Engineer: The target is a SWIM-type domain-containing protein from Claviceps: MRFVTAIIPIFFTYATALDRSCACNSLTPGSPWVYNWELTKYTCRHNYASAANYDSGSGRCIPNRGLMVFDQFQNDCIQAGTKDGFYRYNEDETVDTSQKLWVHYASATCD

The starting nanobody, numbered sequentially along its chain, is: DVQLVESGGGLVQPGGSLRLSCAASGFTVSYAPNSWFRQAPGKEREFIGAISPRSDTGYYADSEKGRFTISRDNSKNTLYLQMNSLRPEDTAVYYCAALRLDPGSPGELSNYWGQGTLVTVSS

Folding the sequences together gives this model.
């Protein structure tokens, strides 16, 4: 009789995932989830200034090296979007602090 | 390629309970933001609730708070809506939705909807 190795094959449903790019989503009650490019751009630059870049072509926050951590990025979307507030950018890429923005709920999409 | 199929609707008496299913194919349901809506005859589509990706955290319309619960079963790639204490005004077609990357437009995210399942609550 052979022994059965105790190696757990995998349980990654709620484990921290590593992803190549991430975006923030927002939800206002009454509407479905939507991609939020303004929140994505802000979160990417605010929380990942030296580690990732917001790519305007794809609308994603792309790490300079390695992969994004889904749980951390989602928490950053939620913090900026629903707790601290966030801002838009001017055409010259400076932050437009004239109006702080908020969303009701936030989440992330990473792949 | 992406498909959502609702099931579990039917006739139920007031005060009863019903669990709706939303089977996903073409993507992993736990990695997408999901939501439930309903539409009663002659009314606009109404938000019921939503659930965050890779989490059990649900958000619900105030009118449904405490009666409805959204959940997932990742082993079946299925989203659920548990409805309790049903009332005749809950009669509607129920839809699930998922926010997914649009394969035809790189970088864009779109909601994909099922075709709906009818729930009738009557004596």
């Amino acid at each position: 009789m052979r022994f059965v190795t105790a190696i757990i094959p995998i349980f990654f449903t709620y484990a921290t995932a590593l992803d190549r790019s991430c975006a923030c989503n927002s939800l206002t009650p009454g509407s479905p989830w939507v991609y939020n490019w303004e929140l994505t751009k802000y979160t990417c630059r605010h929380n990942y200034a030296s580690a990732a870049n917001y790519d305007s072509g794809s609308g994603r926050c792309i790490p300079n090296r390695g992969l994004m951590v889904f749980d951390q990025f989602q928490n950053d979307c939620i913090q900026a979007g629903t707790k601290d507030g966030f801002y838009r950018y001017n055409e010259d890429e400076t932050v437009d602090t004239s109006q702080k923005l908020w969303v009701h709920y936030a989440s992330a999409t990473c792949d | 390629d992406v498909q959502l199929v609702e099931s579990g609707g039917g006739l139920v008496q007031p005060g009863g309970s019903l669990r709706l299913s939303c089977a996903a194919s073409g993507f992993t349901v736990s990695y997408a933001p999901n939501s439930w809506f309903r539409q009663a005859p002659g009314k606009e589509r109404e938000f019921i609730g939503a659930i965050s990706p890779r989490s059990d955290t649900g958000y619900y319309a105030d009118s449904e708070k405490g009666r409805f619960t959204i959940s997932r079963d990742n082993s079946k790639n299925t989203l659920y809506l548990q409805m309790n204490s049903l009332r005749p005004e809950d009669t509607a077609v129920y839809y699930c939705a998922a926010l997914r990357l649009d394969p035809g437009s790189p970088g864009e995210l779109s909601n994909y909807w099922g075709q709906g399942t009818l729930v009738t609550v009557s004596s």

Analyst: Every structure and binding outcome here comes from computational prediction, not measurement.

Engineer: Is R54Q, in the binder's CDR2, beneficial, detrimental or neutral?

Analyst: Detrimental, as predicted. Binder Arg54 forms a salt bridge with target Asp19 and rests against target Phe70. Glutamine gives no reliable pose, plausibly because the positive charge is gone.

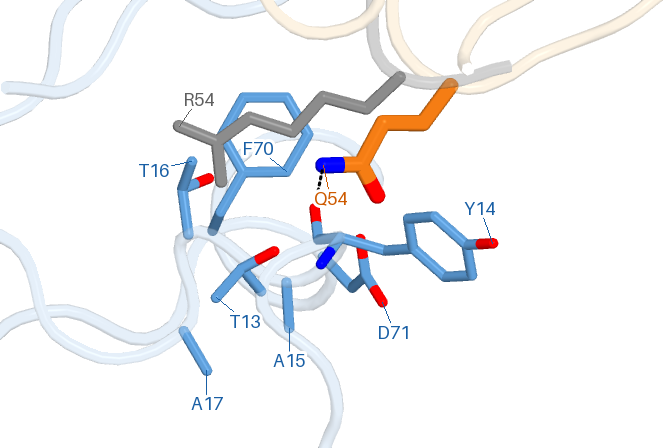
R54Q near target Ala17, Phe70 and Asp71, with the old side chain gray, the new one orange and target residues blue. In every panel, a dashed line is a polar contact in that particular model; the description keeps to bonds found in a majority of the models.

Engineer: Is binding up, down or flat after L99T in CDR3?

Analyst: Predicted binding is far down. Binder Leu99 sits against target Asn25, Trp33 and Val34. The variant cannot be placed confidently; threonine is probably too short and polar to replace that packing.

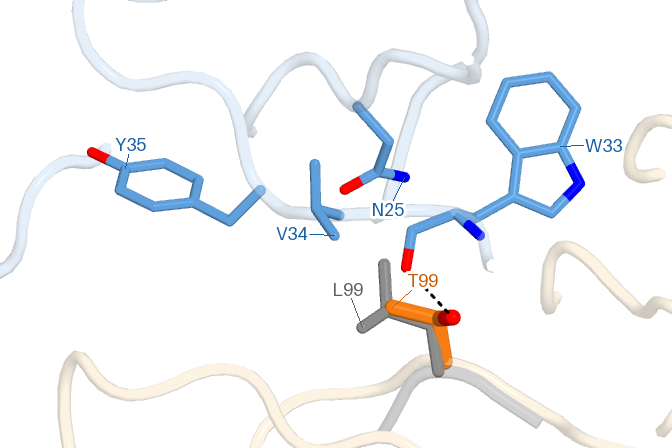
L99T beside target Asn25, Trp33 and Val34.

Engineer: With R54V, would the complex be more or less stable?

Analyst: Much less stable in the model, with an uncertain pose. Valine offers neither arginine's charge for target Asp19 nor glutamine's length and polarity, which may explain the larger loss.

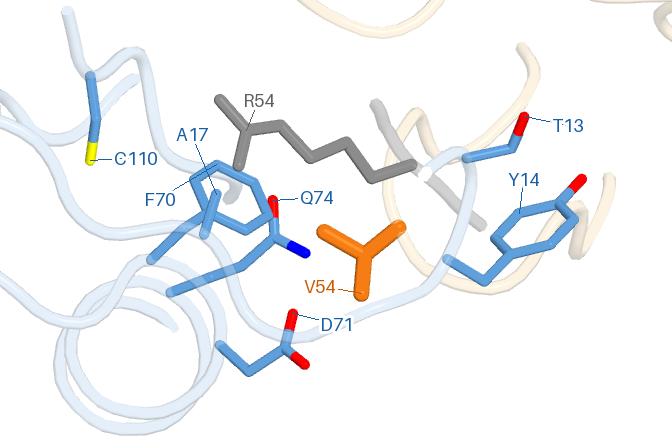
R54V laid onto the parent's pose, near target Phe70, Asp71 and Gln74.

Engineer: Which label fits S35A in CDR1?

Analyst: Strongly detrimental, by prediction. Binder Ser35 has no consistent target contact, yet alanine leaves the binding mode unresolved. The contacts don't explain this.

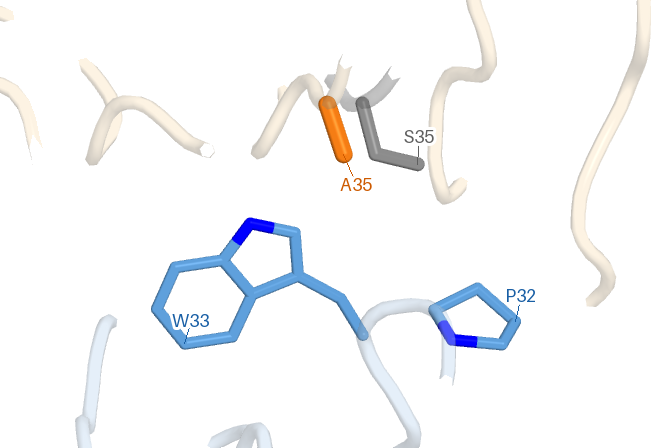
S35A near target Pro32 and Trp33.

Engineer: Where does binding go with P33F and N34W in CDR1, plus D56L in CDR2?

Analyst: It is predicted to stay about flat. Binder Phe33 keeps proline's contact with target Trp33 and adds target Ser107. Binder Trp34 loses asparagine's backbone hydrogen bond to target Trp33, and position 56 makes no steady contact either way. The pose shifts: binder Phe37 trades target Gly30, Ser31 and Pro32 for Leu27, while binder Arg45 gains a backbone bond to target Gly30. Gains and losses may cancel, and the mutations are not kept.

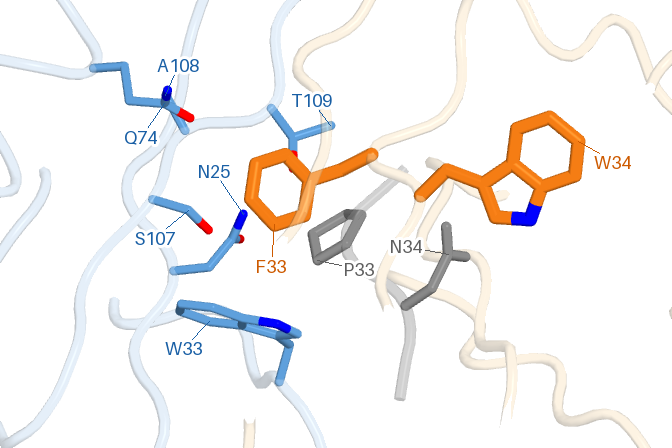
P33F and N34W near target Trp33 and Ser107.

Engineer: Would L99Y make the complex more or less stable?

Analyst: Far less stable, the model suggests, with no dependable pose. Since threonine also fares badly, the patch around target Trp33 and Val34 seems to prefer a medium-sized hydrophobic side chain.

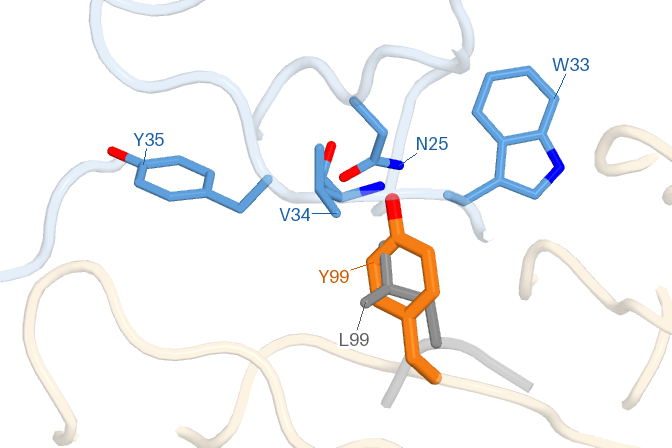
L99Y beside target Asn25, Trp33 and Val34.

Engineer: How would you label N34I?

Analyst: Neutral in the prediction, so it is not kept. Isoleucine only grazes target Trp33, and the backbone hydrogen bond disappears. Possibly in compensation, binder Ser52 meets that tryptophan and binder Leu101 meets target Asp111. Binder Arg54 switches from target Asp19 to Asp71.

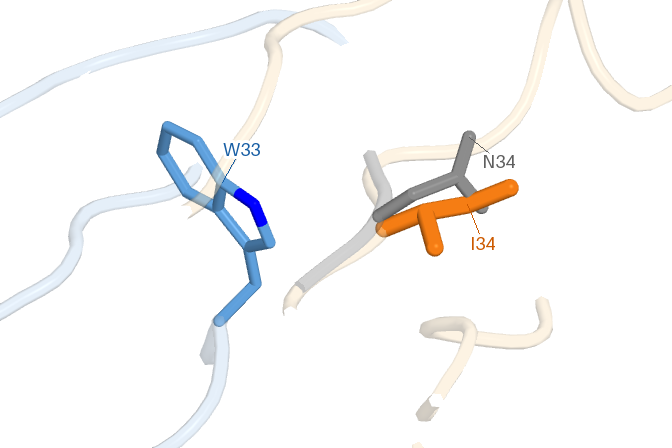
N34I beside target Trp33, with the old binder laid onto the new pose.

Engineer: Up, down or flat after P53S in CDR2, with L99F and E108R in CDR3?

Analyst: Computed binding is down. In the parent sequence, binder Pro53 touches target Phe70 and Ser107, binder Leu99 lies against target Trp33, and binder Glu108 has no steady partner. The variant has no trustworthy pose, and no single mutation can be blamed.

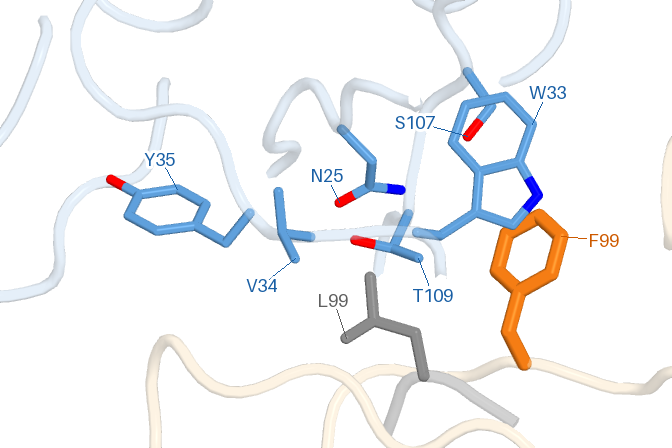
L99F near target Asn25, Trp33 and Val34.

Engineer: If N34D, L109F and N111S went in together, how stable would the complex be?

Analyst: Much less stable, by prediction. Binder Asn34 and Asn111 both hydrogen-bond to target Trp33, and binder Leu109 contacts target Tyr35. Disturbing these together may be why no clear pose emerges, but their effects cannot be separated.

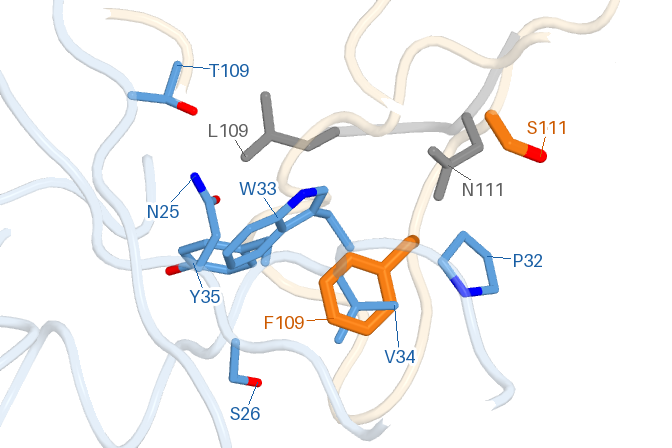
L109F and N111S laid onto the parent's pose, near target Pro32, Trp33 and Tyr35.

Engineer: Is N34M beneficial, detrimental or neutral?

Analyst: Predicted beneficial, so this variant replaces the start as the parent sequence. Methionine keeps the backbone hydrogen bond to target Trp33, binder Ser52 gains contact with that residue, and binder Arg54 moves from target Asp19 to Asp71. Isoleucine brings similar shifts but loses the bond, so having both may be the advantage.

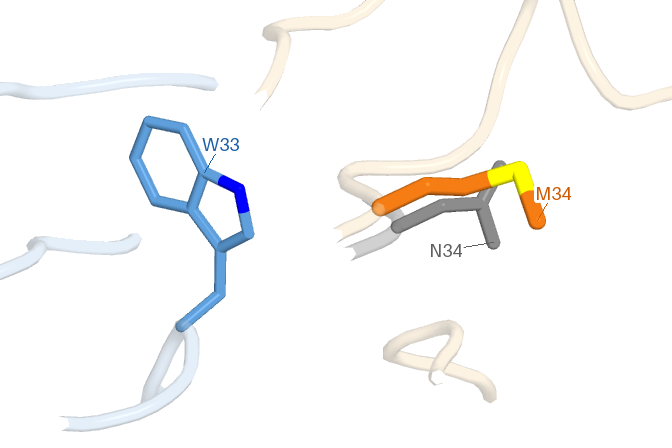
N34M beside target Trp33.

Engineer: Which way does binding move with N111E in CDR3?

Analyst: Sharply down in the model. Binder Asn111 leans on target Pro32 and hydrogen-bonds to the backbone of target Trp33. Glutamate, which yields no credible pose, is longer, charged and unable to donate a side-chain hydrogen bond; any of these could matter.

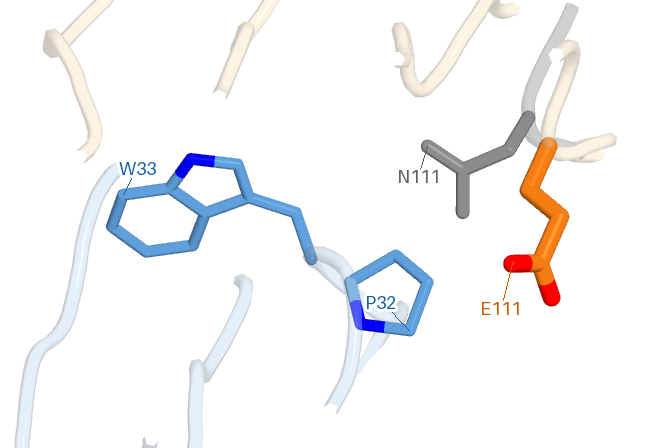
N111E beside target Pro32 and Trp33.

Engineer: Would the complex be more or less stable with N111I?

Analyst: Less stable, as computed. Isoleucine retains the contact with target Pro32 but cannot bond to the target's backbone through its side chain. Packing alone apparently does only part of asparagine's job.

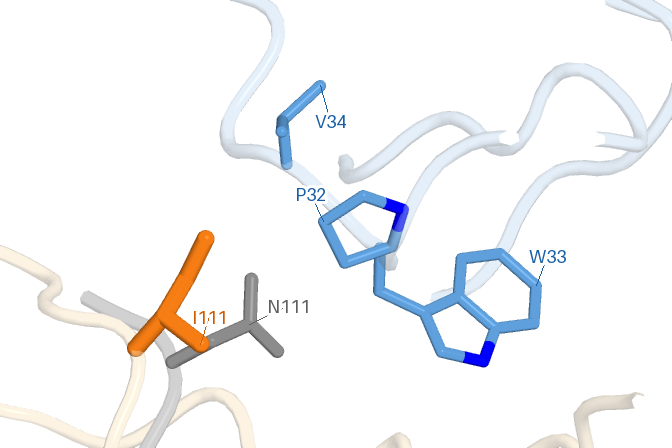
N111I beside target Pro32, Trp33 and Val34.

Engineer: What label does S52A in CDR2 get?

Analyst: Beneficial, by prediction, and it joins the parent sequence. Both serine and alanine touch target Trp33. The contacts are unchanged, though a small nonpolar group may suit the aromatic surface better than a hydroxyl.

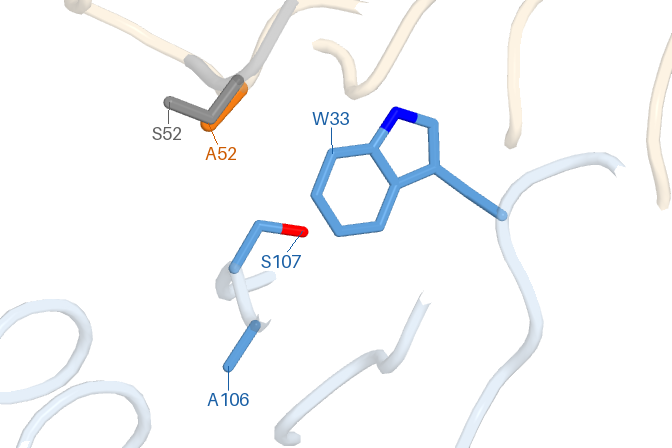
S52A near target Trp33, Ala106 and Ser107.

Engineer: Up, down or flat with S35F, Y59I and L99T?

Analyst: Modelled binding is far down, and the pose is unresolved. In the parent, binder Ser35 just brushes target Pro32, while binder Tyr59 lies against target Trp33 and Tyr105. L99T is damaging alone and could suffice, so the other mutations' effects remain unclear.

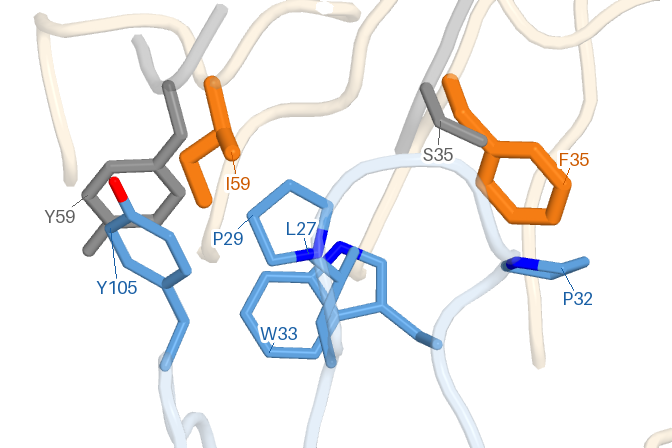
Y59I and S35F near target Pro32, Trp33 and Tyr105.

Engineer: Would P53S alone leave the complex more or less stable?

Analyst: Less stable, the prediction says. Serine keeps proline's contact with target Phe70 and backbone bond to target Gln74, and adds a hydrogen bond to the backbone of target Ala108. However, packing against target Gln74 and Ser107 goes, binder Tyr31 leaves target Phe70, and binder Arg54 returns from target Asp71 to Asp19. The lost packing may outweigh the new bond.

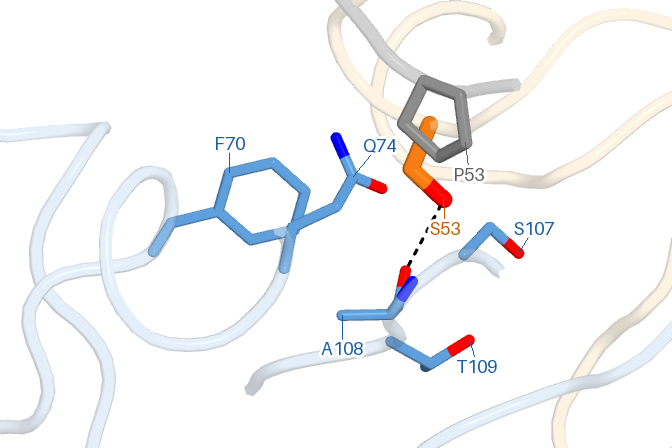
P53S near target Phe70, Gln74 and Ala108.

Engineer: And the label for P53S with V29L in CDR1 and R100V in CDR3?

Analyst: Beneficial in the model, and all three are carried forward. Binder Ser53 makes the same contacts as in the previous variant, and binder positions 29 and 100 have no steady target contact before or after. Binder Arg54 gains a salt bridge to target Asp19 and a bond to the backbone of target Cys110, and binder Phe37 reaches target Gly30. Binder Tyr31, Phe47 and Ala52 lose some packing. Since P53S alone hurts, one or both companions probably help, perhaps by reshaping the loops.

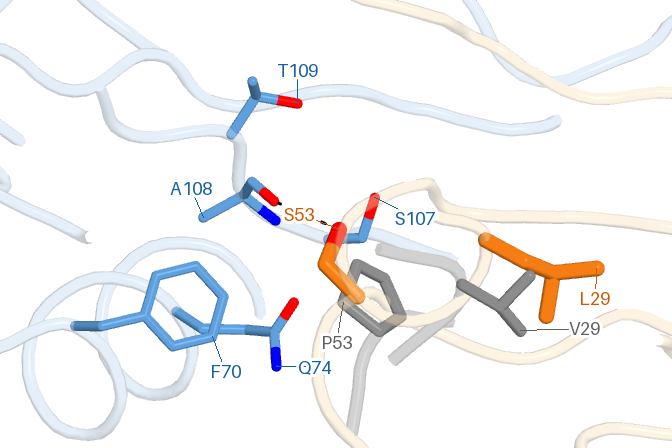
P53S and V29L, with target Phe70, Gln74 and Ala108.

Engineer: Does binding rise, fall or hold after G58T in CDR2?

Analyst: It is predicted to rise, and the mutation enters the parent sequence. Neither residue steadily touches the target, but neighbouring binder Tyr59 gains a hydrogen bond to the backbone of target Ala106. Replacing flexible glycine may hold that tyrosine in place.

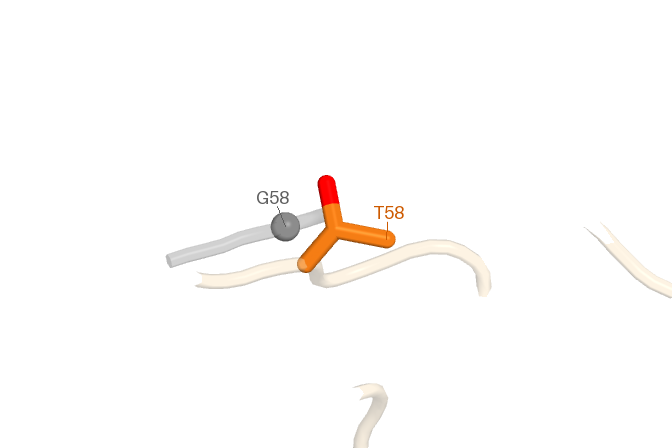
G58T, with no target residue close enough to be drawn.

Engineer: If Y31R went into CDR1, would the complex be more or less stable?

Analyst: Less stable, as modelled. Binder Tyr31 contacts target Ala17. Arginine instead forms a salt bridge with target Asp19 and bonds to the backbone of target Cys110, while binder Arg54 loses those same interactions and turns to target Asp71. The arginines appear to compete for the same partners.

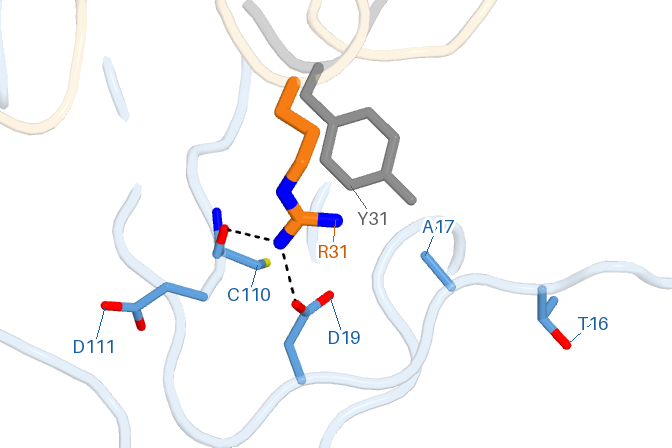
Y31R near target Ala17, Asp19 and Cys110.

Engineer: Which variant ranks best overall?

Analyst: The one carrying V29L, N34M, S52A, P53S, G58T and R100V. Its interface is confidently modelled, and its predicted binding is far better than the start's: DVQLVESGGGLVQPGGSLRLSCAASGFTLSYAPMSWFRQAPGKEREFIGAIASRSDTTYYADSEKGRFTISRDNSKNTLYLQMNSLRPEDTAVYYCAALVLDPGSPGELSNYWGQGTLVTVSS

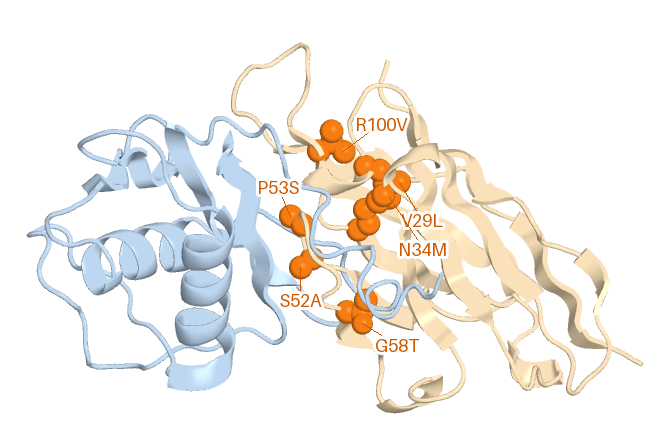
The final complex, with the target pale blue, the binder pale orange and side chains that differ from the start as orange spheres.

Engineer: What does this target want from a binder?

Analyst: The predictions favor hydrophobic packing around target Trp33, supplied by binder Pro33, Ala50, Tyr59 and Leu99, with hydrogen bonds from the binder's Met34 backbone and Asn111. The binder's framework aromatics Phe37, Phe47 and Trp113 cover the adjoining target stretch from Leu27 to Pro32. They also favor a long, positive side chain at binder position 54, within reach of target Asp19 or Asp71, supported by alanine at binder position 52 and threonine at 58.

In the binder, they disfavor a small polar or bulky aromatic replacement for Leu99, uncharged replacements for Arg54, glutamate or isoleucine at 111, alanine at 35 and a competing arginine at 31. Serine at 53 is favored only alongside V29L and R100V.